The target was a cupin from a Chloroflexota bacterium.

Target sequence: MPDRPPTFFTWDEIVPRELFPGVTGQIVSGTNVMLSRVTIPAGSVVPPHSHPHEQAGWVIEGDATFTIGGVSRHLKVGDYYFIGSNVTHAVVPGPDGIVGLDVFGPPREDYFPRE

Starting nanobody, numbered sequentially along the chain: QVQLQESGGGLVAAGGSLRLSCAASGNISRFLTMGWYRQAPGKERELVASINSVGNTYYADSVKGRFTISRDNAKNTVYLAMASLKPEDTAVYYCAATQILLVDLESLRESRFQYWGQGTQVTVSS

Here is the predicted structure of the unmutated complex.
């Protein structure tokens, strides 16, 4: 048997956790890469922030205005983004919210809960 | 809050077997990764085995082939069957759990587990 078995999963198996007020994420992590399926309902926002982790992602459902490094773009299903290390970014969802998949390298250790 | 409670520890002769259990109580959260760590006197706490919600298991090299981890999702319970026990297996065994799906052996760091039991002593005599 392989020492590193594959992991197949569906997102409905993953318990959502609050990442920001009103914003939840479903988190899967390996050693060097973290996946975060982020749900931002209408009326909630991801405020301007930065982190050393590189972040890539794409829109799964809905739409939002992303501001990355001072540049704003409206993104919807099929659109992708890459946020470099320590680049400030923010997300304001459209009227029906947004679901996106984010990939972090390295993993966001601040997403691991403490007692 | 959530509490993890280990049971099944004790004194056993070398070559013997034990089965540890860990049950969750309190405001129970759904756990996606659960596991066992152990700490021998004067040593760092180390991973023994882990199982995640998709059924993958991970073992430290020192216990492969001798220990088996399993879980009962209906009872939110994890088990460690220990066979062919050696004096080197003597330690306090801790149950740990998290709401994060961890997908490889190297990602199973102590800091990634949010809930811990109080520990159960396993002593293996020569």
């Amino acid at each position: 048997m392989p020492d590193r078995p594959p992991t197949f999963f569906t997102w409905d198996e993953i318990v959502p956790r609050e990442l920001f007020p009103g914003v939840t994420g479903q988190i899967v992590s390996g050693t060097n890469v973290m996946l975060s399926r982020v749900t931002i309902p209408a009326g909630s926002v991801v405020p301007p922030h930065s982190h050393p982790h590189e972040q890539a992602g794409w829109v799964i459902e809905g739409d939002a205005t992303f501001t990355i490094g001072g540049v704003s773009r409206h993104l919807k299903v099929g659109d992708y983004y890459f946020i470099g290390s320590n680049v400030t970014h923010a997300v304001v969802p459209g009227p029906d919210g947004i679901v996106g998949l984010d990939v972090f390298g390295p993993p966001r250790e601040d997403y691991f809960p403490r007692e | 809050q959530v509490q993890l409670q280990e049971s099944g520890g004790g004194l056993v002769a070398a070559g013997g077997s034990l089965r540890l259990s860990c049950a969750a109580s309190g405001n129970i959260s759904r756990f996606l990764t659960m596991g066992w760590y152990r700490q021998a006197p004067g040593k760092e706490r180390e991973l023994v085995a882990s199982i995640n919600s998709v059924g993958n298991t991970y073992y430290a090299d020192s216990v492969k082939g001798r220990f088996t981890i399993s879980r009962d999702n209906a009872k939110n319970t994890v088990y460690l069957a220990m066979a062919s026990l050696k004096p080197e297996d003597t330690a306090v065994y801790y149950c740990a759990a998290t709401q994060i799906l961890l997908v490889d052996l190297e990602s199973l760091r102590e800091s990634r587990f949010q809930y811990w039991g109080q520990g159960t002593q396993v002593t293996v005599s020569s």

All structures and outcomes here came from computational prediction, not from an assay.

## Candidate 1: position 102

Changing the binder's leucine 102 to phenylalanine, in CDR3, was predicted to boost binding. Leu102 had packed against the target's Phe112 alone, whereas the new ring lay against both Phe112 and Ser29. A flat aromatic side chain offers a broader face than leucine, and it probably covered this patch more fully. Nearby, the binder's Asp104 added packing against the target's Thr31, while its Arg112 lost a hydrogen bond to the backbone of the target's Gly30. This candidate became the parent.

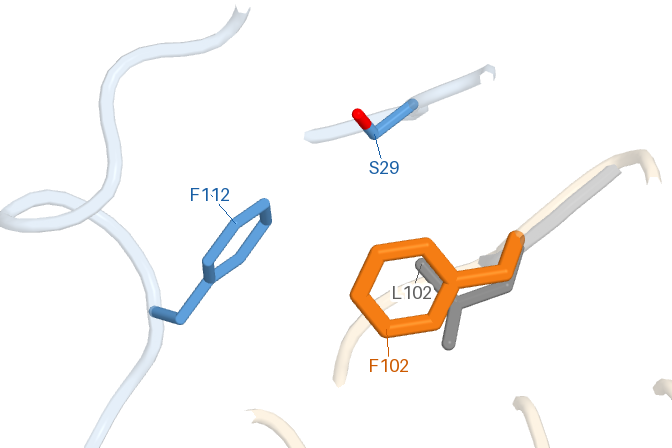
Leucine 102 to phenylalanine, with the old side chain in gray, the new one in orange and the target's Ser29 and Phe112 in blue. Throughout, dashed lines are the polar contacts of just the one model drawn; the text follows the consensus of the predictions, so the two can differ.

## Candidate 2: position 112

Replacing arginine 112 with leucine, also in CDR3, was predicted to diminish binding. The binder's arginine had packed against the target's Glu109 and Phe112 and formed a salt bridge with the glutamate. Leucine kept only the contact with Phe112. Salt bridges appeared elsewhere, from the binder's Arg109 to the target's Glu109 and from its Asp104 to the target's Arg4, but three other binder residues lost packing. Arginine likely suited this site because its long stem can lie against a ring while its charged tip reaches an acid. The parent was kept.

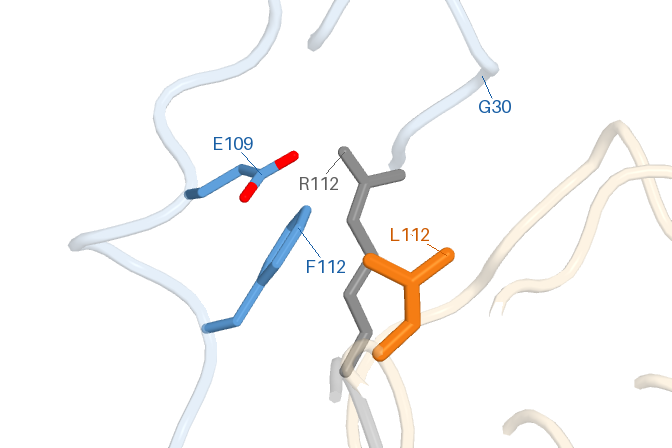
Arginine 112 to leucine, shown with the target's Gly30, Glu109 and Phe112.

## Candidate 3: position 104

Predicted binding fell sharply when aspartate 104 in CDR3 was changed to tyrosine. The aspartate had rested against the target's Gly30 and Thr31, with hydrogen bonds to both the backbone and the side chain of Thr31. Tyrosine gave up all of this and lay against the target's Arg4 instead, and the binder's Glu106 and Ser107 lost their packing on Thr31 and Gly30. A short carboxylate can accept hydrogen bonds close to the main chain, an arrangement that a long ring probably could not reproduce. The change was dropped.

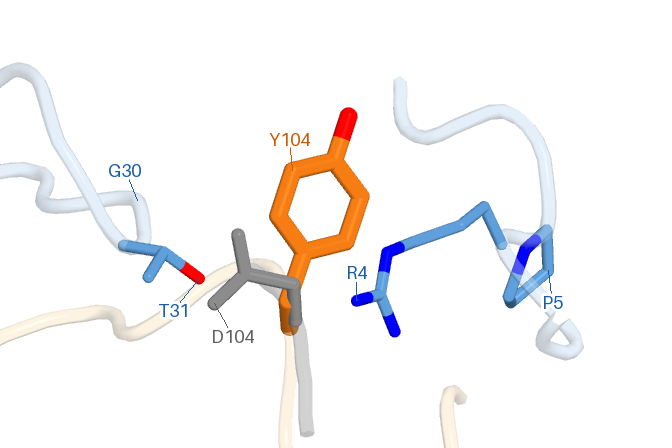
Aspartate 104 to tyrosine, shown with the target's Arg4, Pro5, Gly30 and Thr31.

## Candidate 4: position 107

The change of serine 107 to threonine, in CDR3, was predicted to diminish binding greatly. Serine had sat against the target's Gly30 while its backbone formed a hydrogen bond to Thr31. Threonine still bonded to Thr31, though no longer through its backbone, and the contact with Gly30 disappeared. The binder's Asn56 and Glu106 also lost packing. Glycine lets a partner approach very closely, so even one extra methyl group may have been too much here. The parent retained its serine.

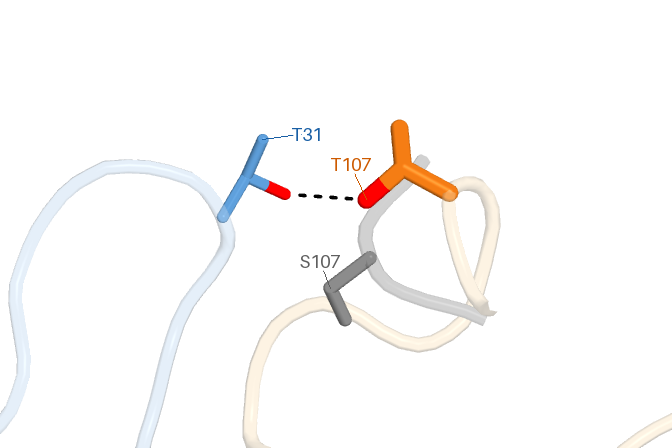
Serine 107 to threonine beside the target's Thr31, with the old binder laid onto the new pose.

## Candidate 5: position 101

Changing leucine 101 to tyrosine, in CDR3, brought a large drop in predicted binding. In the parent, the leucine nestled among the target's Phe9, Ile14 and Val28, and its backbone was hydrogen bonded to that of Ser29. The tyrosine candidate could not be placed on the target with confidence, so its contacts were unknown. A longer, rigid side chain with a polar tip plausibly fitted this hydrophobic cluster poorly. Leucine stayed.

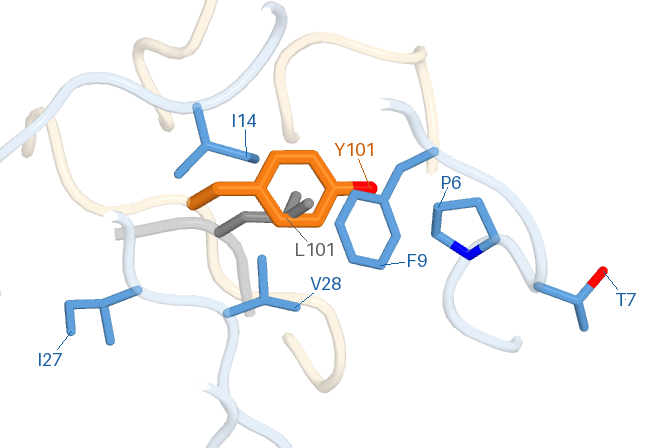
Leucine 101 to tyrosine, shown with target residues including Phe9, Ile14, Ile27 and Val28.

## Candidate 6: position 102

With phenylalanine 102 changed to tryptophan, binding was predicted to diminish steeply. The larger ring still touched the target's Ser29 and reached Met34, Pro107 and Glu109, but it left the target's Phe112. The binder's Asn56 also lost its packing on the target's Pro5 and its hydrogen bond to the Pro6 backbone. Touching more residues was therefore no advantage in itself. The indole probably needed a different position, at the cost of the ring-to-ring contact. The parent was unchanged.

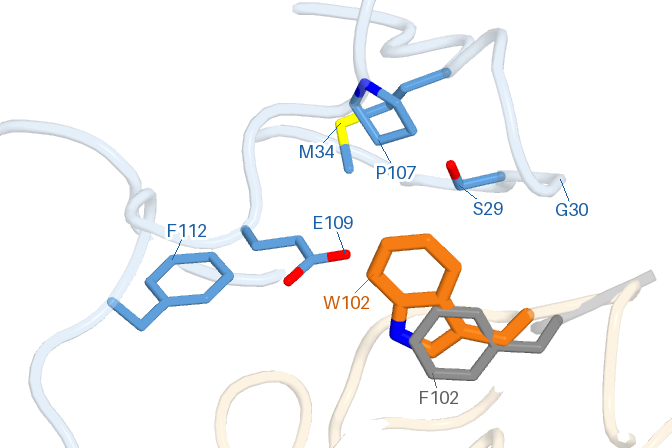
Phenylalanine 102 to tryptophan, shown with target residues including Ser29, Met34, Pro107, Glu109 and Phe112.

## Candidate 7: position 58

In CDR2, changing tyrosine 58 to glutamine was predicted to diminish binding substantially. The tyrosine had packed against Pro5, near the target's N-terminus, while glutamine found no lasting contact. The binder's neighboring Asn56 lost its hold on Pro5 and Pro6, and its Asp104 lost a hydrogen bond to the target's Thr31 backbone, although it gained a salt bridge with Arg4. Aromatic rings stack well on proline, and this pairing may have steadied the target's N-terminal loop against the binder. The change was not kept.

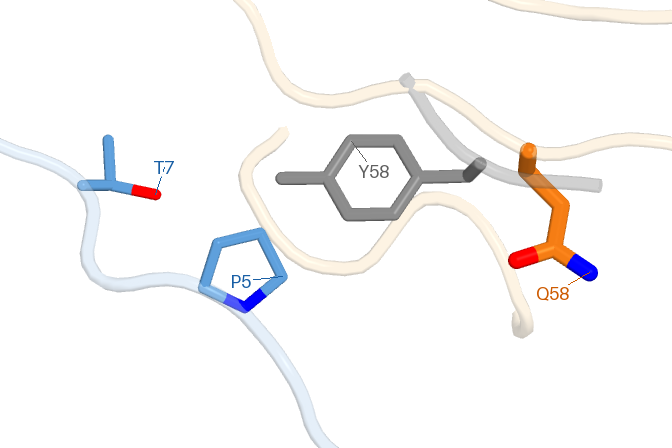
Tyrosine 58 to glutamine, shown with the target's Pro5 and Thr7.

## Candidate 8: position 101

Predicted binding was far weaker after leucine 101 was changed to tryptophan. As with tyrosine, no reliable model of the complex emerged to compare with leucine's contacts on the target's Phe9, Ile14 and Val28. Tryptophan is largely hydrophobic, so the two results together pointed to size and shape more than polarity. A bulky ring may have kept the binder's main chain from reaching the target's Ser29. The parent again kept its leucine.

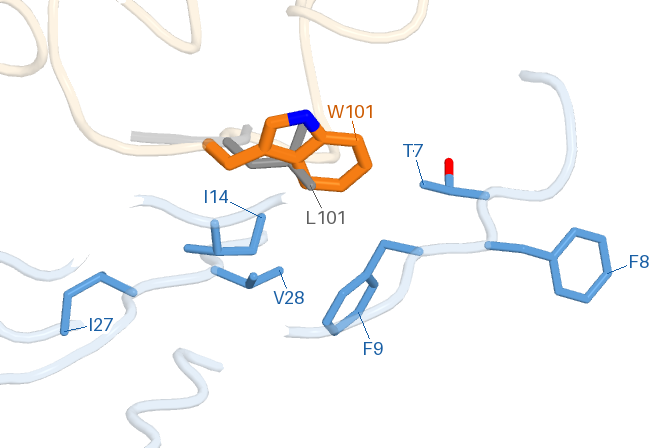
Leucine 101 to tryptophan, shown with target residues including Phe9, Ile14, Ile27 and Val28.

## Candidate 9: position 102

The change of phenylalanine 102 to isoleucine was predicted to diminish binding by a wide margin. Isoleucine reached the target's Phe112 but not Ser29, just as the original leucine had, and the binder's Ser107 rearranged its hydrogen bonds around the target's Gly30 and Thr31. Of the four side chains seen here, only phenylalanine touched both Ser29 and Phe112. A single flat ring seemed to be the best match, and it remained in the parent.

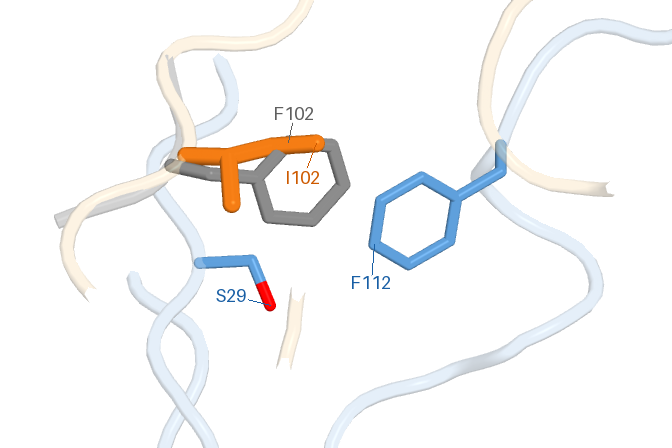
Phenylalanine 102 to isoleucine, shown with the target's Ser29 and Phe112.

## Candidate 10: position 100

Changing isoleucine 100 to valine, in CDR3, left predicted binding essentially unchanged. Both side chains packed against the target's Ile27, Phe112 and Pro113. Valine is one carbon shorter but branches in the same way, so isoleucine's extra carbon apparently contributed little. With nothing gained, the parent was retained.

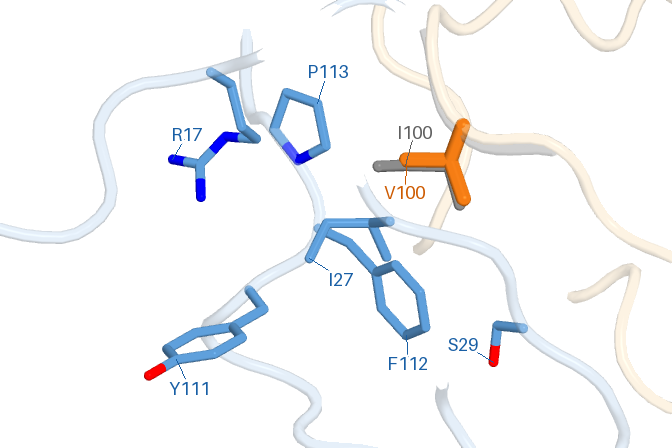
Isoleucine 100 to valine, shown with target residues including Ile27, Phe112 and Pro113.

## Candidate 11: position 100

A change from isoleucine 100 to alanine was predicted to boost binding. Alanine kept the contacts with the target's Ile27 and Phe112 and gave up Pro113. The binder's Leu101 gained a backbone hydrogen bond with the target's Ile27, and its Gln114 moved from the target's Pro113 to Phe112. There were apparent costs too: Leu101 lost its contact with the target's Phe9, Asp104 lost packing on Thr31, and the framework's Arg45 came near the target's like-charged Arg114.

Removing the branch shared by isoleucine and valine may have let CDR3 settle closer to the target's strand. The new backbone bond was unlikely to be the whole explanation, since it had also appeared in candidates 3 and 6. This candidate, carrying Ala100 and Phe102, became the parent.

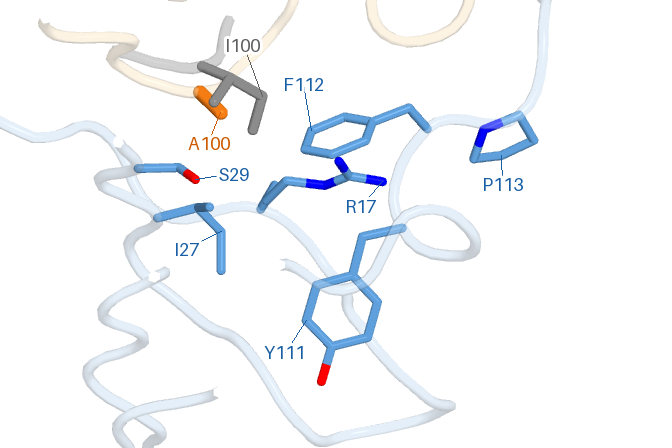
Isoleucine 100 to alanine, shown with target residues including Ile27, Ser29, Phe112 and Pro113.

## Candidate 12: position 103

Changing valine 103 to glutamine, in CDR3, was predicted to diminish binding severely. Valine had packed against the target's Thr7 while its backbone paired with Ser29. The glutamine candidate had no dependable placement on the target. Valine favors an extended main chain, and a longer, flexible, polar residue may have supported both the pairing and the packing less well. The change was set aside.

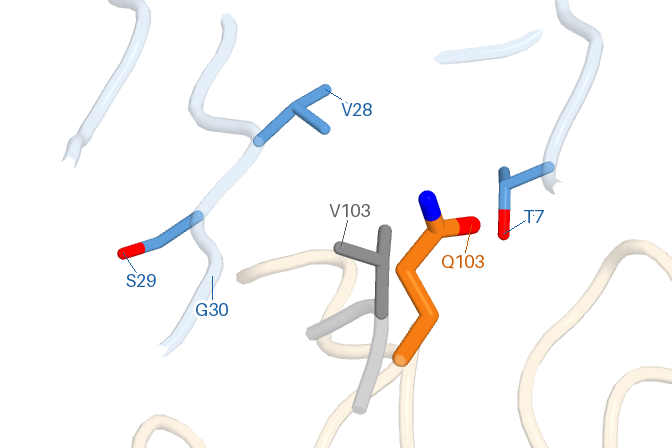
Valine 103 to glutamine, with the candidate laid onto the parent's pose beside the target's Thr7, Val28, Ser29 and Gly30.

## Candidate 13: position 114

A large loss of predicted binding followed the change of glutamine 114 to lysine, in CDR3. The glutamine had lain against the target's Phe112 and shared a backbone hydrogen bond with Glu115. With lysine, the arrangement of the complex was too uncertain to read. An added positive charge might have been unwelcome near the target's Arg114, but the acidic Glu115 was also close, so the cause remained unclear. The parent stood.

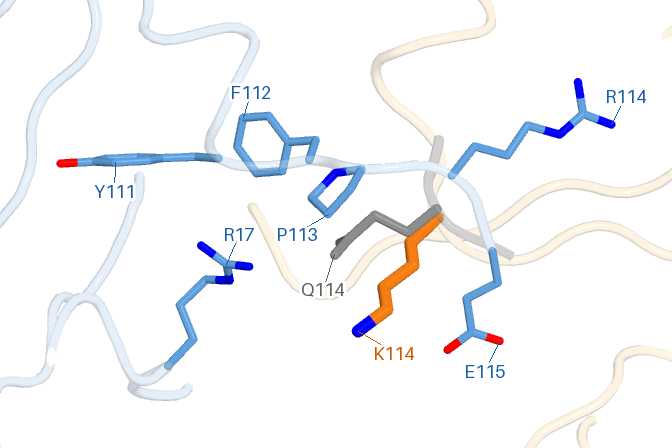
Glutamine 114 to lysine, shown with target residues including Arg17, Phe112, Arg114 and Glu115.

## Candidate 14: position 54

When valine 54 in CDR2 was changed to phenylalanine, binding was predicted to diminish markedly. Valine had only grazed the target's Thr7, Phe8, Phe9 and Glu13, whereas the ring packed against Phe9, Glu13 and Ile14. However, the binder's Asn56 lost its hydrogen bonds to the target's Pro6 backbone and Thr7, and its Asp104 lost contact with Gly30. Filling the apparent gap probably shifted the binder away from more valuable interactions. Valine was kept.

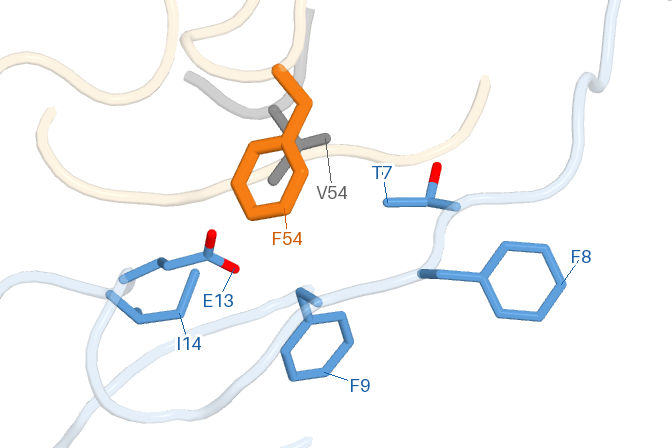
Valine 54 to phenylalanine, shown with the target's Thr7, Phe8, Phe9, Glu13 and Ile14.

## Candidate 15: position 115

The change of tyrosine 115 to aspartate, at the end of CDR3, was predicted to diminish binding strongly. The binder's tyrosine had packed against the target's Glu115, and the aspartate candidate yielded no trustworthy complex. The change removed a broad ring and put a negative charge where it could repel that glutamate. Either might have mattered, as might a loss of support for the loop itself. It was not carried forward.

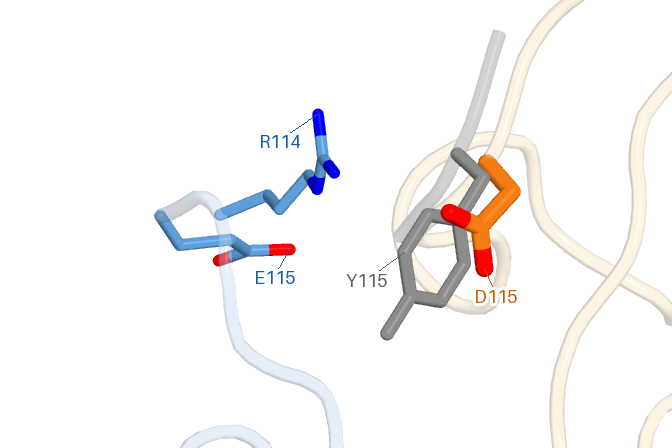
Tyrosine 115 to aspartate, shown with the target's Arg114 and Glu115.

## The resulting design

The best design overall was candidate 11, which combined leucine 102 to phenylalanine with isoleucine 100 to alanine. It was predicted to bind far better than the starting nanobody, although its interface was modelled with only moderate confidence.

Final sequence: QVQLQESGGGLVAAGGSLRLSCAASGNISRFLTMGWYRQAPGKERELVASINSVGNTYYADSVKGRFTISRDNAKNTVYLAMASLKPEDTAVYYCAATQALFVDLESLRESRFQYWGQGTQVTVSS

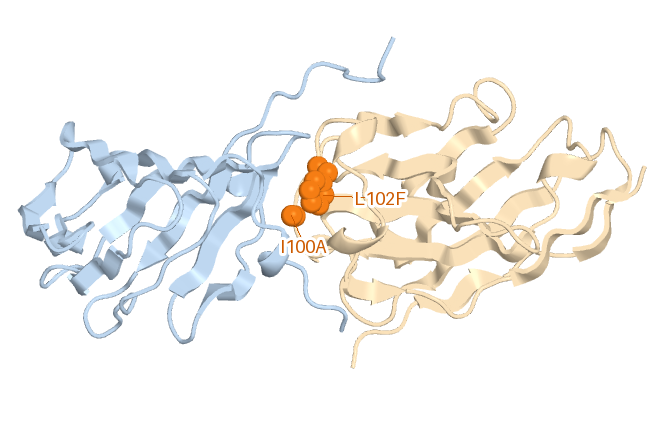
The whole final complex, with the target in pale blue, the binder in pale orange and the changed side chains, Ala100 and Phe102, as orange spheres.

## What the predictions favored

The predictions favored a CDR3 lying closely along the target's Ile27 to Thr31, held by backbone hydrogen bonds from the binder's positions 101 and 103. Along this stretch they preferred a small alanine at 100, leucine at 101 against the target's Ile14 and Val28, phenylalanine at 102 across Ser29 and Phe112, and valine at 103 against Thr7. Beside the target's Gly30 and Thr31, they favored the short polar side chains of the binder's Asp104 and Ser107.

Around that core, the preferred binder offered Arg112 to the target's Glu109, Tyr58 to its Pro5, and Gln114 and Tyr115 to its C-terminal residues. The binder's Asn56 was never changed, but its contacts with the target's Pro5 to Thr7 were often lost when predicted binding fell.

The predictions argued against added bulk at binder positions 54, 101, 104 and 107, against rings larger than phenylalanine or aliphatic side chains at 102, and against a long polar residue at 103. They also disfavored removing the charge at 112 or the ring at 58, and introducing lysine at 114 or aspartate at 115. Throughout, a close fit that preserved the neighboring contacts appeared to count for more than a larger side chain.